# Design review of an antibody Fv against a Linum S-protein homolog

The target was an S-protein homolog from Linum.

Target sequence: MTTTTTVTAAAWTVAVAVLLTMGWSADGQIVKTTDVTVTNWLSKGQDLTMHCKSKEDDLGEQVLHKLGTFSWHFIPNFFGKTLFFCSFSWDGSGGNRYFDIYVEKRDKDRCTDCKWIVSEVGPCWYNATTAAYDVCYGYKSSLL

Starting Fv, with each chain numbered sequentially: VH: QVQLQQSGTELKKPGASVKISCKATGYTVTDYYTEWIKQRPGHGLEWIGEIELEVNFRNYNENFKGKATFTANTSSNTVYMQLSSLTSEDSAVYYCARSEGHTYIDYWGQGTLVTVSA VL: DIVMTQSQKFMSTSVGDRVSVTCKASQNIEDALAWYQEKPGQSPKTLIYSASNRFSGVPDRFTGSASGTDFTLTITNVQSEDLAEYFCQQYYTFSKTFGGGTKLEIK

Predicted structure:
Amino acid sequence: MTTTTTVTAAAWTVAVAVLLTMGWSADGQIVKTTDVTVTNWLSKGQDLTMHCKSKEDDLGEQVLHKLGTFSWHFIPNFFGKTLFFCSFSWDGSGGNRYFDIYVEKRDKDRCTDCKWIVSEVGPCWYNATTAAYDVCYGYKSSLL
Amino acid sequence: QVQLQQSGTELKKPGASVKISCKATGYTVTDYYTEWIKQRPGHGLEWIGEIELEVNFRNYNENFKGKATFTANTSSNTVYMQLSSLTSEDSAVYYCARSEGHTYIDYWGQGTLVTVSA
Amino acid sequence: DIVMTQSQKFMSTSVGDRVSVTCKASQNIEDALAWYQEKPGQSPKTLIYSASNRFSGVPDRFTGSASGTDFTLTITNVQSEDLAEYFCQQYYTFSKTFGGGTKLEIK
């Protein structure tokens, strides 16, 4: 049925393990972790192939079956630099589609549990205020 | 047989709201998208938005954000659209319709006439 | 938003003729285009999806085609029951948009 895959990147694993998810920082302050979850919402039951990277971490290729999920967590960097960008593909996509799934300027103040569904048209963000996936984006321009 | 049965004609005053029902037979509303379309005389068709109920996906045309709200009662296999703060610009025929996803429409409701007059 | 332009608002034809209804997208939409037919007094119905695929039950005399951003619905051997308004719609982006419609009259 629905499959869930959770990966902690090596650099983020060390930071998360030391800080606990909600409990510690280097100066004794509580430091929030951020979770990102991607759900395969392709309309025809296709598998979603995704590959997300940041400057520090390569999360590896993930294949999500229908409604399958992939999650990871990290601590956002105050130098404004945390960015995870992803490629997405599926049978019939004609190549890779790209989206910056986490951008600190856009996302830091709106979610710490940042949930996305991904369809052929683009990703949609879960808005906790409305309890719906109602903030949608197009994929970035093709590099082809 | 796939059918979408809409509620009947509505006569409203400016400032009121209206709730249009769309009852599906021949399929389960949680398995498909429900689309909403506005048709004013002389203005063609205007897409209002769509709702999907399994993950609670909602996608509104920007021109209808704040105007239209989609809800559903899955036990009665019915989807609703509410229009708020009615003006004469909201006088139109409104259609619900079905699609398999974010794609073409495969079945249309019969339409609901809403008339807003002072 | 993607603008879908149907430049001919009205067209007249005769039974047995061939007529083409056109629709132009303001940007590339691949094949994410549908054609709908609205007869007087009836709700719309779907004719074509994915630019060129006929929906179930649609006669062979309706064909859809595309060249770049120019889309065409061709009706051959026009029948009196083809009196209708024809709309294109793109579904390439999250904001789906209709063309302005083309009314086909039969003389």
């Amino acid at each position: 049925m629905t499959t869930t895959t959770t990966v902690t990147a090596a650099a983020w694993t060390v930071a998360v393990a030391v800080l606990l998810t909600m409990g510690w920082s280097a100066d004794g302050q509580i430091v929030k972790t951020t979770d990102v979850t991607v759900t395969n919402w392709l309309s025809k039951g296709q598998d979603l192939t995704m590959h997300c990277k940041s400057k520090e971490d390569d999360l590896g290729e993930q294949v999500l079956h229908k409604l399958g999920t992939f999650s990871w967590h990290f601590i956002p960097n105050f130098f404004g630099k945390t960015l995870f960008f992803c490629s997405f593909s599926w049978d019939g996509s004609g190549g890779n589609r790209y989206f910056d799934i986490y951008v600190e300027k856009r996302d830091k103040d709106r979610c710490t549990d940042c949930k996305w569904i991904v369809s052929e048209v683009g990703p949609c963000w879960y808005n906790a205020t409305t309890a719906a996936y109602d903030v949608c984006y197009g994929y970035k321009s093709s590099l082809l | 047989q796939v059918q979408l049965q809409q509620s009947g004609t509505e006569l409203k005053k400016p400032g009121a709201s209206v709730k249009i029902s769309c009852k599906a037979t021949g399929y389960t509303v949680t398995d498909y998208y429900t689309e909403w379309i506005k048709q004013r005389p002389g203005h063609g068709l205007e897409w209002i938005g769509e709702i999907e109920l399994e993950v609670n996906f909602r996608n509104y045309n920007e021109n209808f954000k704040g105007k239209a709200t989609f809800t559903a009662n899955t036990s009665s296999n019915t989807v609703y659209m509410q229009l708020s703060s009615l003006t004469s610009e909201d006088s139109a025929v409104y259609y619900c319709a079905r699609s398999e996803g974010h794609t073409y429409i495969d079945y249309w409701g019969q339409g609901t006439l809403v008339t807003v007059s002072a | 938003d993607i603008v879908m332009t149907q430049s001919q608002k009205f067209m007249s034809t005769s039974v047995g003729d061939r007529v083409s209804v056109t629709c132009k997208a303001s940007q590339n939409i691949e094949d994410a285009l549908a054609w709908y037919q609205e007869k007087p007094g009836q709700s719309p119905k779907t004719l074509i999806y994915s630019a060129s695929n006929r929906f179930s039950g649609v006669p062979d005399r309706f064909t859809g085609s595309a060249s770049g951003t120019d889309f065409t619905l061709t009706i051959t051997n026009v029948q009196s029951e083809d009196l209708a308004e024809y709309f294109c719609q793109q579904y390439y982006t999250f904001s789906k948009t209709f063309g302005g419609g083309t009314k086909l009259e039969i003389k």

All structures and changes in binding described here were computed predictions, and none was measured at the bench.

Mutant 1. Heavy-chain Y33F, E52D and R58E were combined with light-chain F94T, and predicted binding was far weaker than for the starting design. Before the swaps, heavy-chain Y33 in CDR-H1 hydrogen-bonded to target W41, and heavy-chain E52 in CDR-H2 lay against the same tryptophan. Heavy-chain R58 touched target A132 and made a backbone-to-backbone hydrogen bond with target Y133, while light-chain F94 in CDR-L3 covered target V121, G122, C124, C136 and Y137. The mutant could not be placed reliably on the target. Losing the tyrosine hydroxyl or the light-chain ring may have mattered, but no single swap could be blamed. The starting design remained the incumbent.

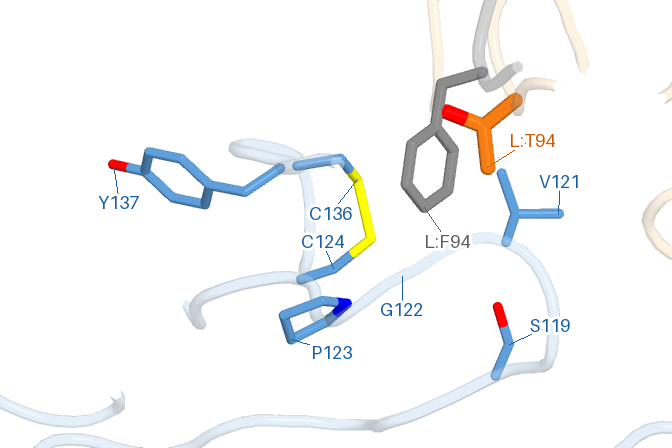
Light-chain F94T is laid onto the earlier design's pose beside target S119, V121, G122, C124, C136 and Y137, with the old side chain gray, the new one orange and target residues blue. Only one of the repeated predictions is pictured each time, with dashes for its possible hydrogen bonds; a bond that most other predictions lack is treated as absent in the text.

Mutant 2. Heavy-chain E52L, made alone, brought a large predicted loss. The glutamate had rested against target W41, and with leucine there was no dependable model of the complex. Leucine would ordinarily suit a tryptophan neighbor, so that contact did not explain the result. The carboxylate may have supported the shape or polar surroundings of CDR-H2. The swap was dropped.

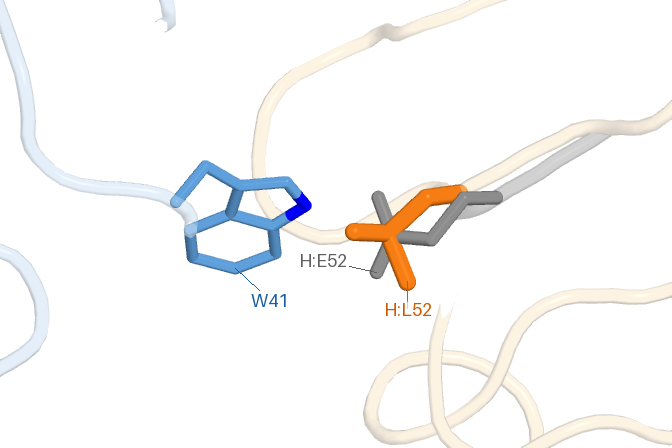
Heavy-chain E52L is shown beside target W41.

Mutant 3. With heavy-chain Y33D and V55L plus light-chain F94L and S95T, the Fv was predicted to bind much more weakly. In the incumbent, heavy-chain V55 sat against target W41 and Y133, whereas light-chain S95 had no consistent partner. The other swaps removed aromatic rings from beside target W41 and from the target patch around V121 and C124. That loss of broad, flat surface was a plausible cause, although the mutant's placement was too uncertain to show it. None of the swaps was kept.

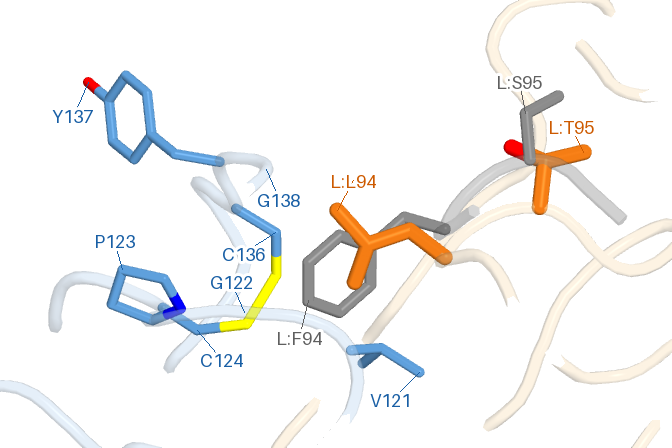
Light-chain F94L and S95T are shown with target V121, G122, P123, C124, C136, Y137 and G138.

Mutant 4. Heavy-chain V55K, F57V and R58W, together with light-chain E30D, made a far poorer predicted binder. Heavy-chain F57 had lain on a nonpolar surface formed by target I117, C124 and C136, while light-chain E30 in CDR-L1 only grazed target R97. No trustworthy binding arrangement emerged. Within CDR-H2, the mutant introduced a charge near target W41, shrank the phenylalanine and put a bulky ring on a residue that paired with the target backbone. Any of these could have hurt, and the incumbent stood.

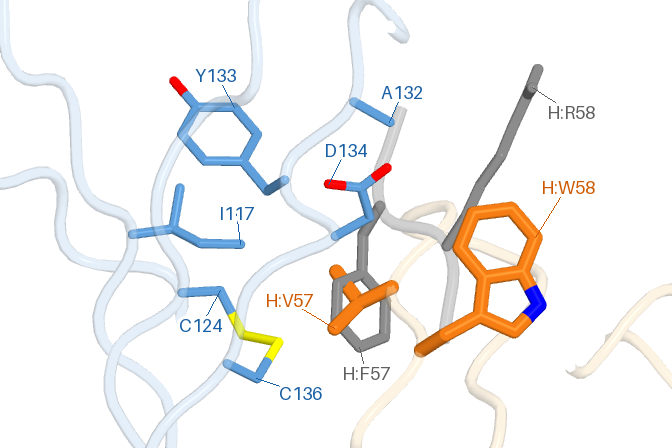
Heavy-chain F57V and R58W are shown with target I117, C124, A132, Y133, D134 and C136.

Mutant 5. Pairing heavy-chain N56V with F57I left predicted binding much weaker. Heavy-chain N56 had fastened CDR-H2 to a target strand: it hydrogen-bonded to the backbone of target A131, touched target A132 and paired its own backbone with that of target Y133. Valine has no side-chain group for hydrogen bonding, and isoleucine offers less reach than phenylalanine. Both also branch close to the backbone, which might have strained the loop. These remained inferences, since the mutant found no well-defined position on the target, and both swaps were discarded.

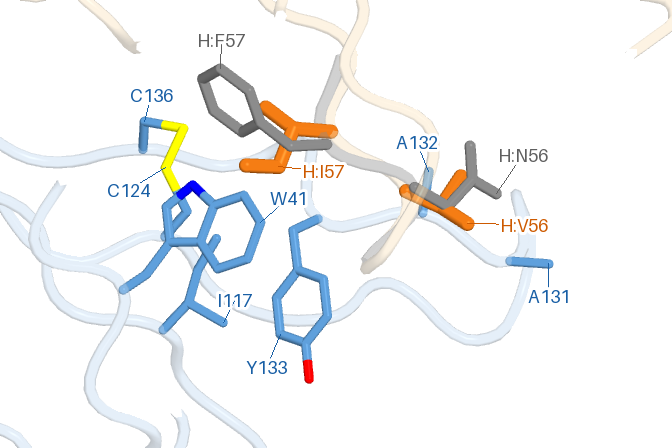
Heavy-chain N56V and F57I are shown with target W41, I117, C124, A131, A132, Y133 and C136.

Mutant 6. Light-chain F94Y, made alone, brought a predicted gain. The ring still covered target V121, G122, C124 and C136, though it no longer met target Y137. The tyrosine also formed hydrogen bonds to target S119 and to the backbone of target G122. The likely benefit was that a hydroxyl could reach polar groups bordering the patch while the ring preserved most of the nonpolar contact. This mutant became the incumbent.

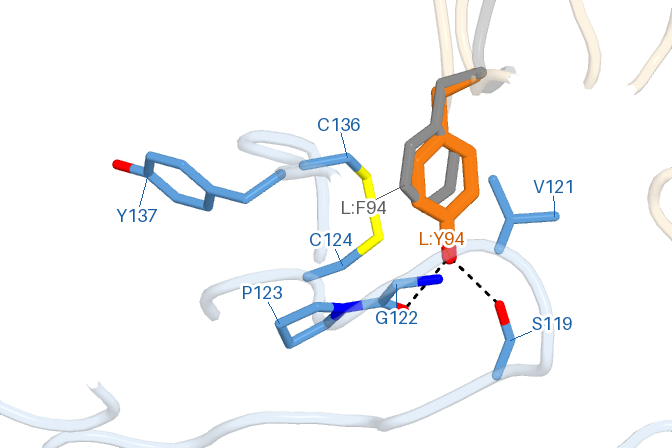
Light-chain F94Y is shown with target S119, V121, G122, P123, C124, C136 and Y137.

Mutant 7. With heavy-chain Y33H and H102F, the Fv was predicted to bind more tightly than the incumbent. Heavy-chain Y33 by then leaned on target W41 without its earlier hydrogen bond, and histidine maintained that contact. In CDR-H3, heavy-chain H102 had met only target V121, whereas phenylalanine reached target W41 and S119 as well. A larger, less polar ring spanning the tryptophan and valine was an appealing explanation, but the swaps were not tested separately. Both were carried forward.

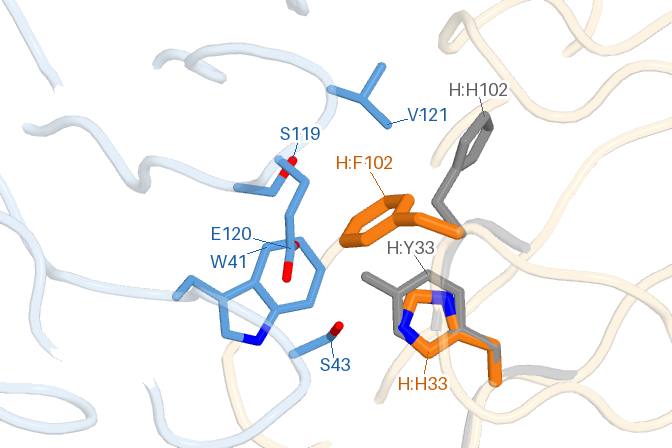
Heavy-chain H102F and Y33H are shown with target W41, S43, S119, E120 and V121.

Mutant 8. Heavy-chain I105F left predicted binding about the same. Neither isoleucine nor phenylalanine at this CDR-H3 position made lasting contact with the target, so the added ring apparently had nothing to engage. The incumbent kept its isoleucine.

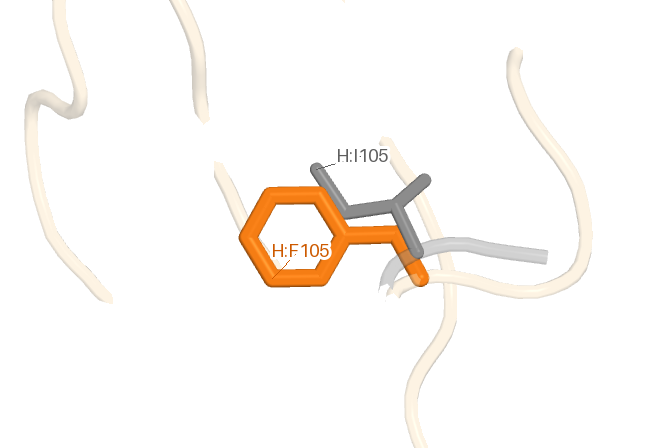
Heavy-chain I105F is shown, with no target residue close enough to draw.

Mutant 9. Light-chain Y92I produced neither a clear predicted gain nor a loss. The CDR-L3 tyrosine only brushed target V121, and isoleucine did likewise. An aromatic ring seemed dispensable at this fringe of the interface, and the swap was not adopted.

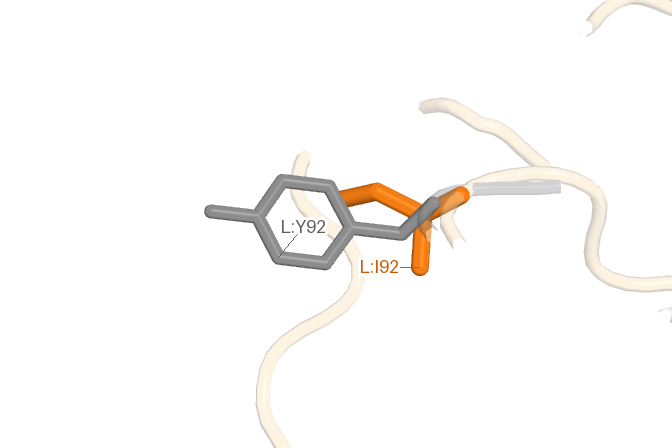
Light-chain Y92I is shown without target residues, none being near enough to include.

Mutant 10. Heavy-chain F57N made a much poorer predicted binder. In the incumbent, the phenylalanine nestled among target W41, I117, C124 and C136; with asparagine, the complex could no longer be modelled with confidence. A small polar amide was probably a poor substitute against these aromatic, aliphatic and sulfur-bearing side chains. This swap isolated the importance of the position. The losses with valine and isoleucine were consistent with a need for the full ring, although those mutants carried other swaps. The phenylalanine stayed.

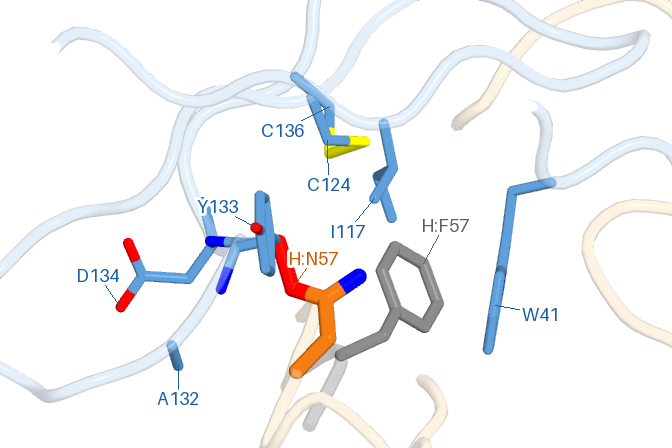
Heavy-chain F57N is shown with target W41, I117, C124, A132, Y133, D134 and C136.

Mutant 11. Heavy-chain S99A, Y104A and I105F were combined with light-chain Y94F, and predicted binding was stronger. None of the swapped CDR-H3 residues engaged the target consistently, before or after. The return to light-chain F94 gave up the hydrogen bonds to target S119 and G122, retained the ring contacts and recovered target Y137. The contacts did not explain the gain, since tyrosine had earlier been preferred there and heavy-chain I105F alone had been neutral. An indirect effect on the shape of CDR-H3 was possible. The whole set passed into the new incumbent.

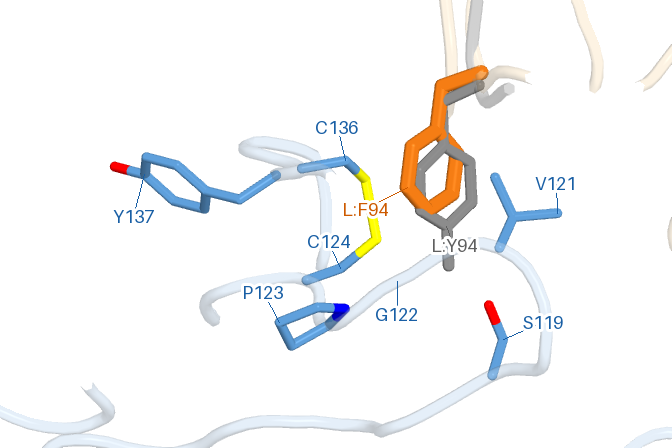
Light-chain Y94F is shown with target S119, V121, G122, P123, C124, C136 and Y137.

Mutant 12. With light-chain S52T, the Fv was predicted to bind about as tightly as before. This CDR-L2 position had no stable contact with the target as either serine or threonine, which fitted the indifference to an extra methyl group. The incumbent was retained.

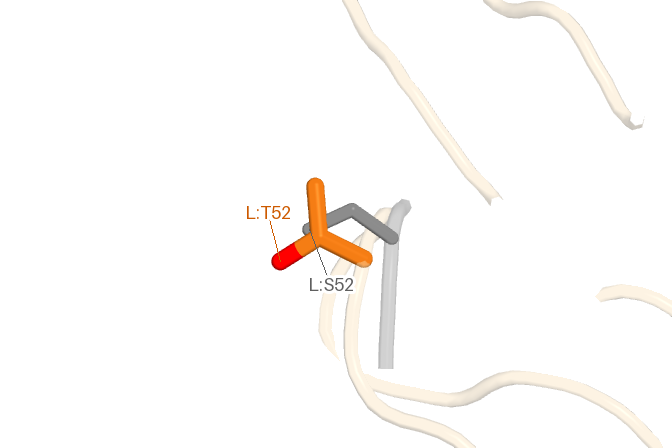
Light-chain S52T is shown, with the target too distant to be drawn.

Mutant 13. Light-chain F94W made no appreciable difference to predicted binding. Tryptophan covered target V121, G122, C124, C136 and Y137 just as phenylalanine had, and added a hydrogen bond to the backbone of target Y137. The site evidently had room for a larger ring, but the new bond may only have repaid the cost of taking polar groups out of water. Light-chain F94 was kept.

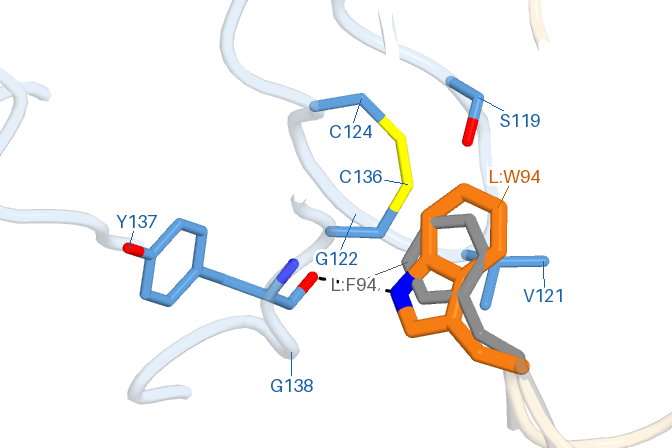
Light-chain F94W is shown with target S119, V121, G122, C124, C136, Y137 and G138.

Mutant 14. Heavy-chain E52Y and V55L, together with light-chain T93D and F94L, gave a large predicted loss. Heavy-chain E52 and V55 had both flanked target W41, light-chain T93 had skimmed target V121, and light-chain F94 had covered the adjoining patch. The mutant had no convincing bound arrangement. Crowding near the tryptophan, a charge beside the target valine and removal of the light-chain ring were all possible causes. The incumbent was unchanged.

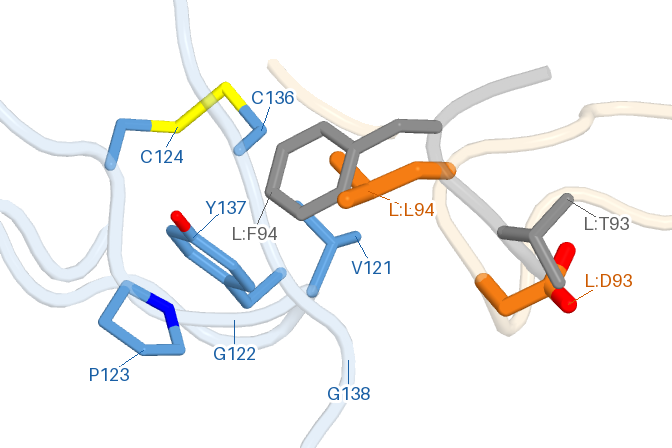
Light-chain F94L and T93D are shown with target V121, G122, P123, C124, C136, Y137 and G138.

Mutant 15. Light-chain Y91F yielded a predicted binder on a par with the incumbent. Either ring made only glancing contact with target V121, suggesting that the hydroxyl contributed little to the interface. The swap was not carried forward.

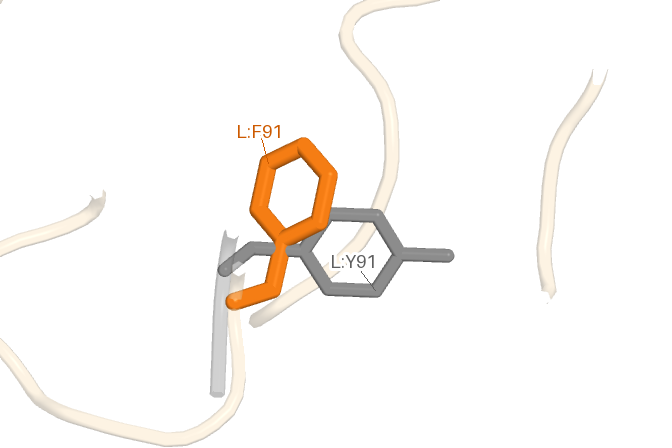
Light-chain Y91F is shown, with no target residue within drawing range.

The best design overall was mutant 11, which had a confidently modelled interface and was predicted to bind far more tightly than the start. It carried heavy-chain Y33H, S99A, H102F, Y104A and I105F, and its light chain had returned to the starting sequence.

Final Fv: VH: QVQLQQSGTELKKPGASVKISCKATGYTVTDYHTEWIKQRPGHGLEWIGEIELEVNFRNYNENFKGKATFTANTSSNTVYMQLSSLTSEDSAVYYCARAEGFTAFDYWGQGTLVTVSA VL: DIVMTQSQKFMSTSVGDRVSVTCKASQNIEDALAWYQEKPGQSPKTLIYSASNRFSGVPDRFTGSASGTDFTLTITNVQSEDLAEYFCQQYYTFSKTFGGGTKLEIK

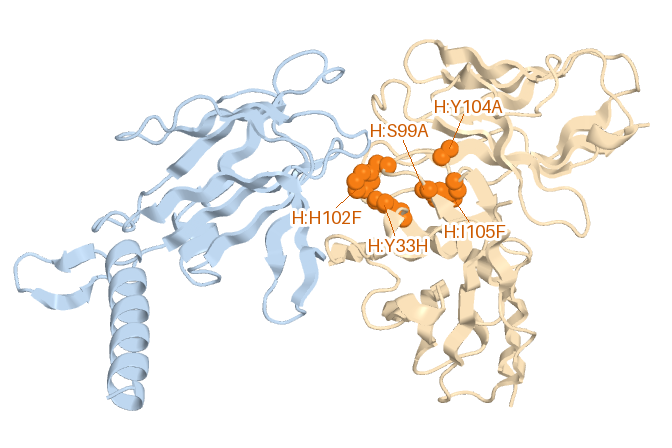
The whole final complex is shown with the target pale blue, the binder pale orange and the side chains that differ from the start as orange spheres.

Against this target, the predictions favored aromatic rings laid over a largely nonpolar surface. The clearest case was heavy-chain F57, on target W41, I117, C124 and C136. Light-chain position 94 covered the target patch around V121, G122, C124 and C136 and accepted phenylalanine, tyrosine or tryptophan, with extra hydrogen bonds there not always bringing a predicted gain. Heavy-chain F102 spanned target W41, S119 and V121, and was favored jointly with heavy-chain H33, another ring against W41.

The favored designs also preserved CDR-H2. They kept heavy-chain E52 and the small nonpolar V55 beside target W41, the polar heavy-chain N56 bonded to the backbone of target A131, and the backbones of heavy-chain N56 and R58 paired with target Y133. The predictions argued directly against leucine at heavy-chain 52 and asparagine at heavy-chain 57. Less directly, through combined swaps, they argued against aliphatic residues at heavy-chain 57, non-aromatic residues at light-chain 94 and changing several CDR-H2 residues at once. Single swaps at or beyond the rim of the interface offered no predicted advantage.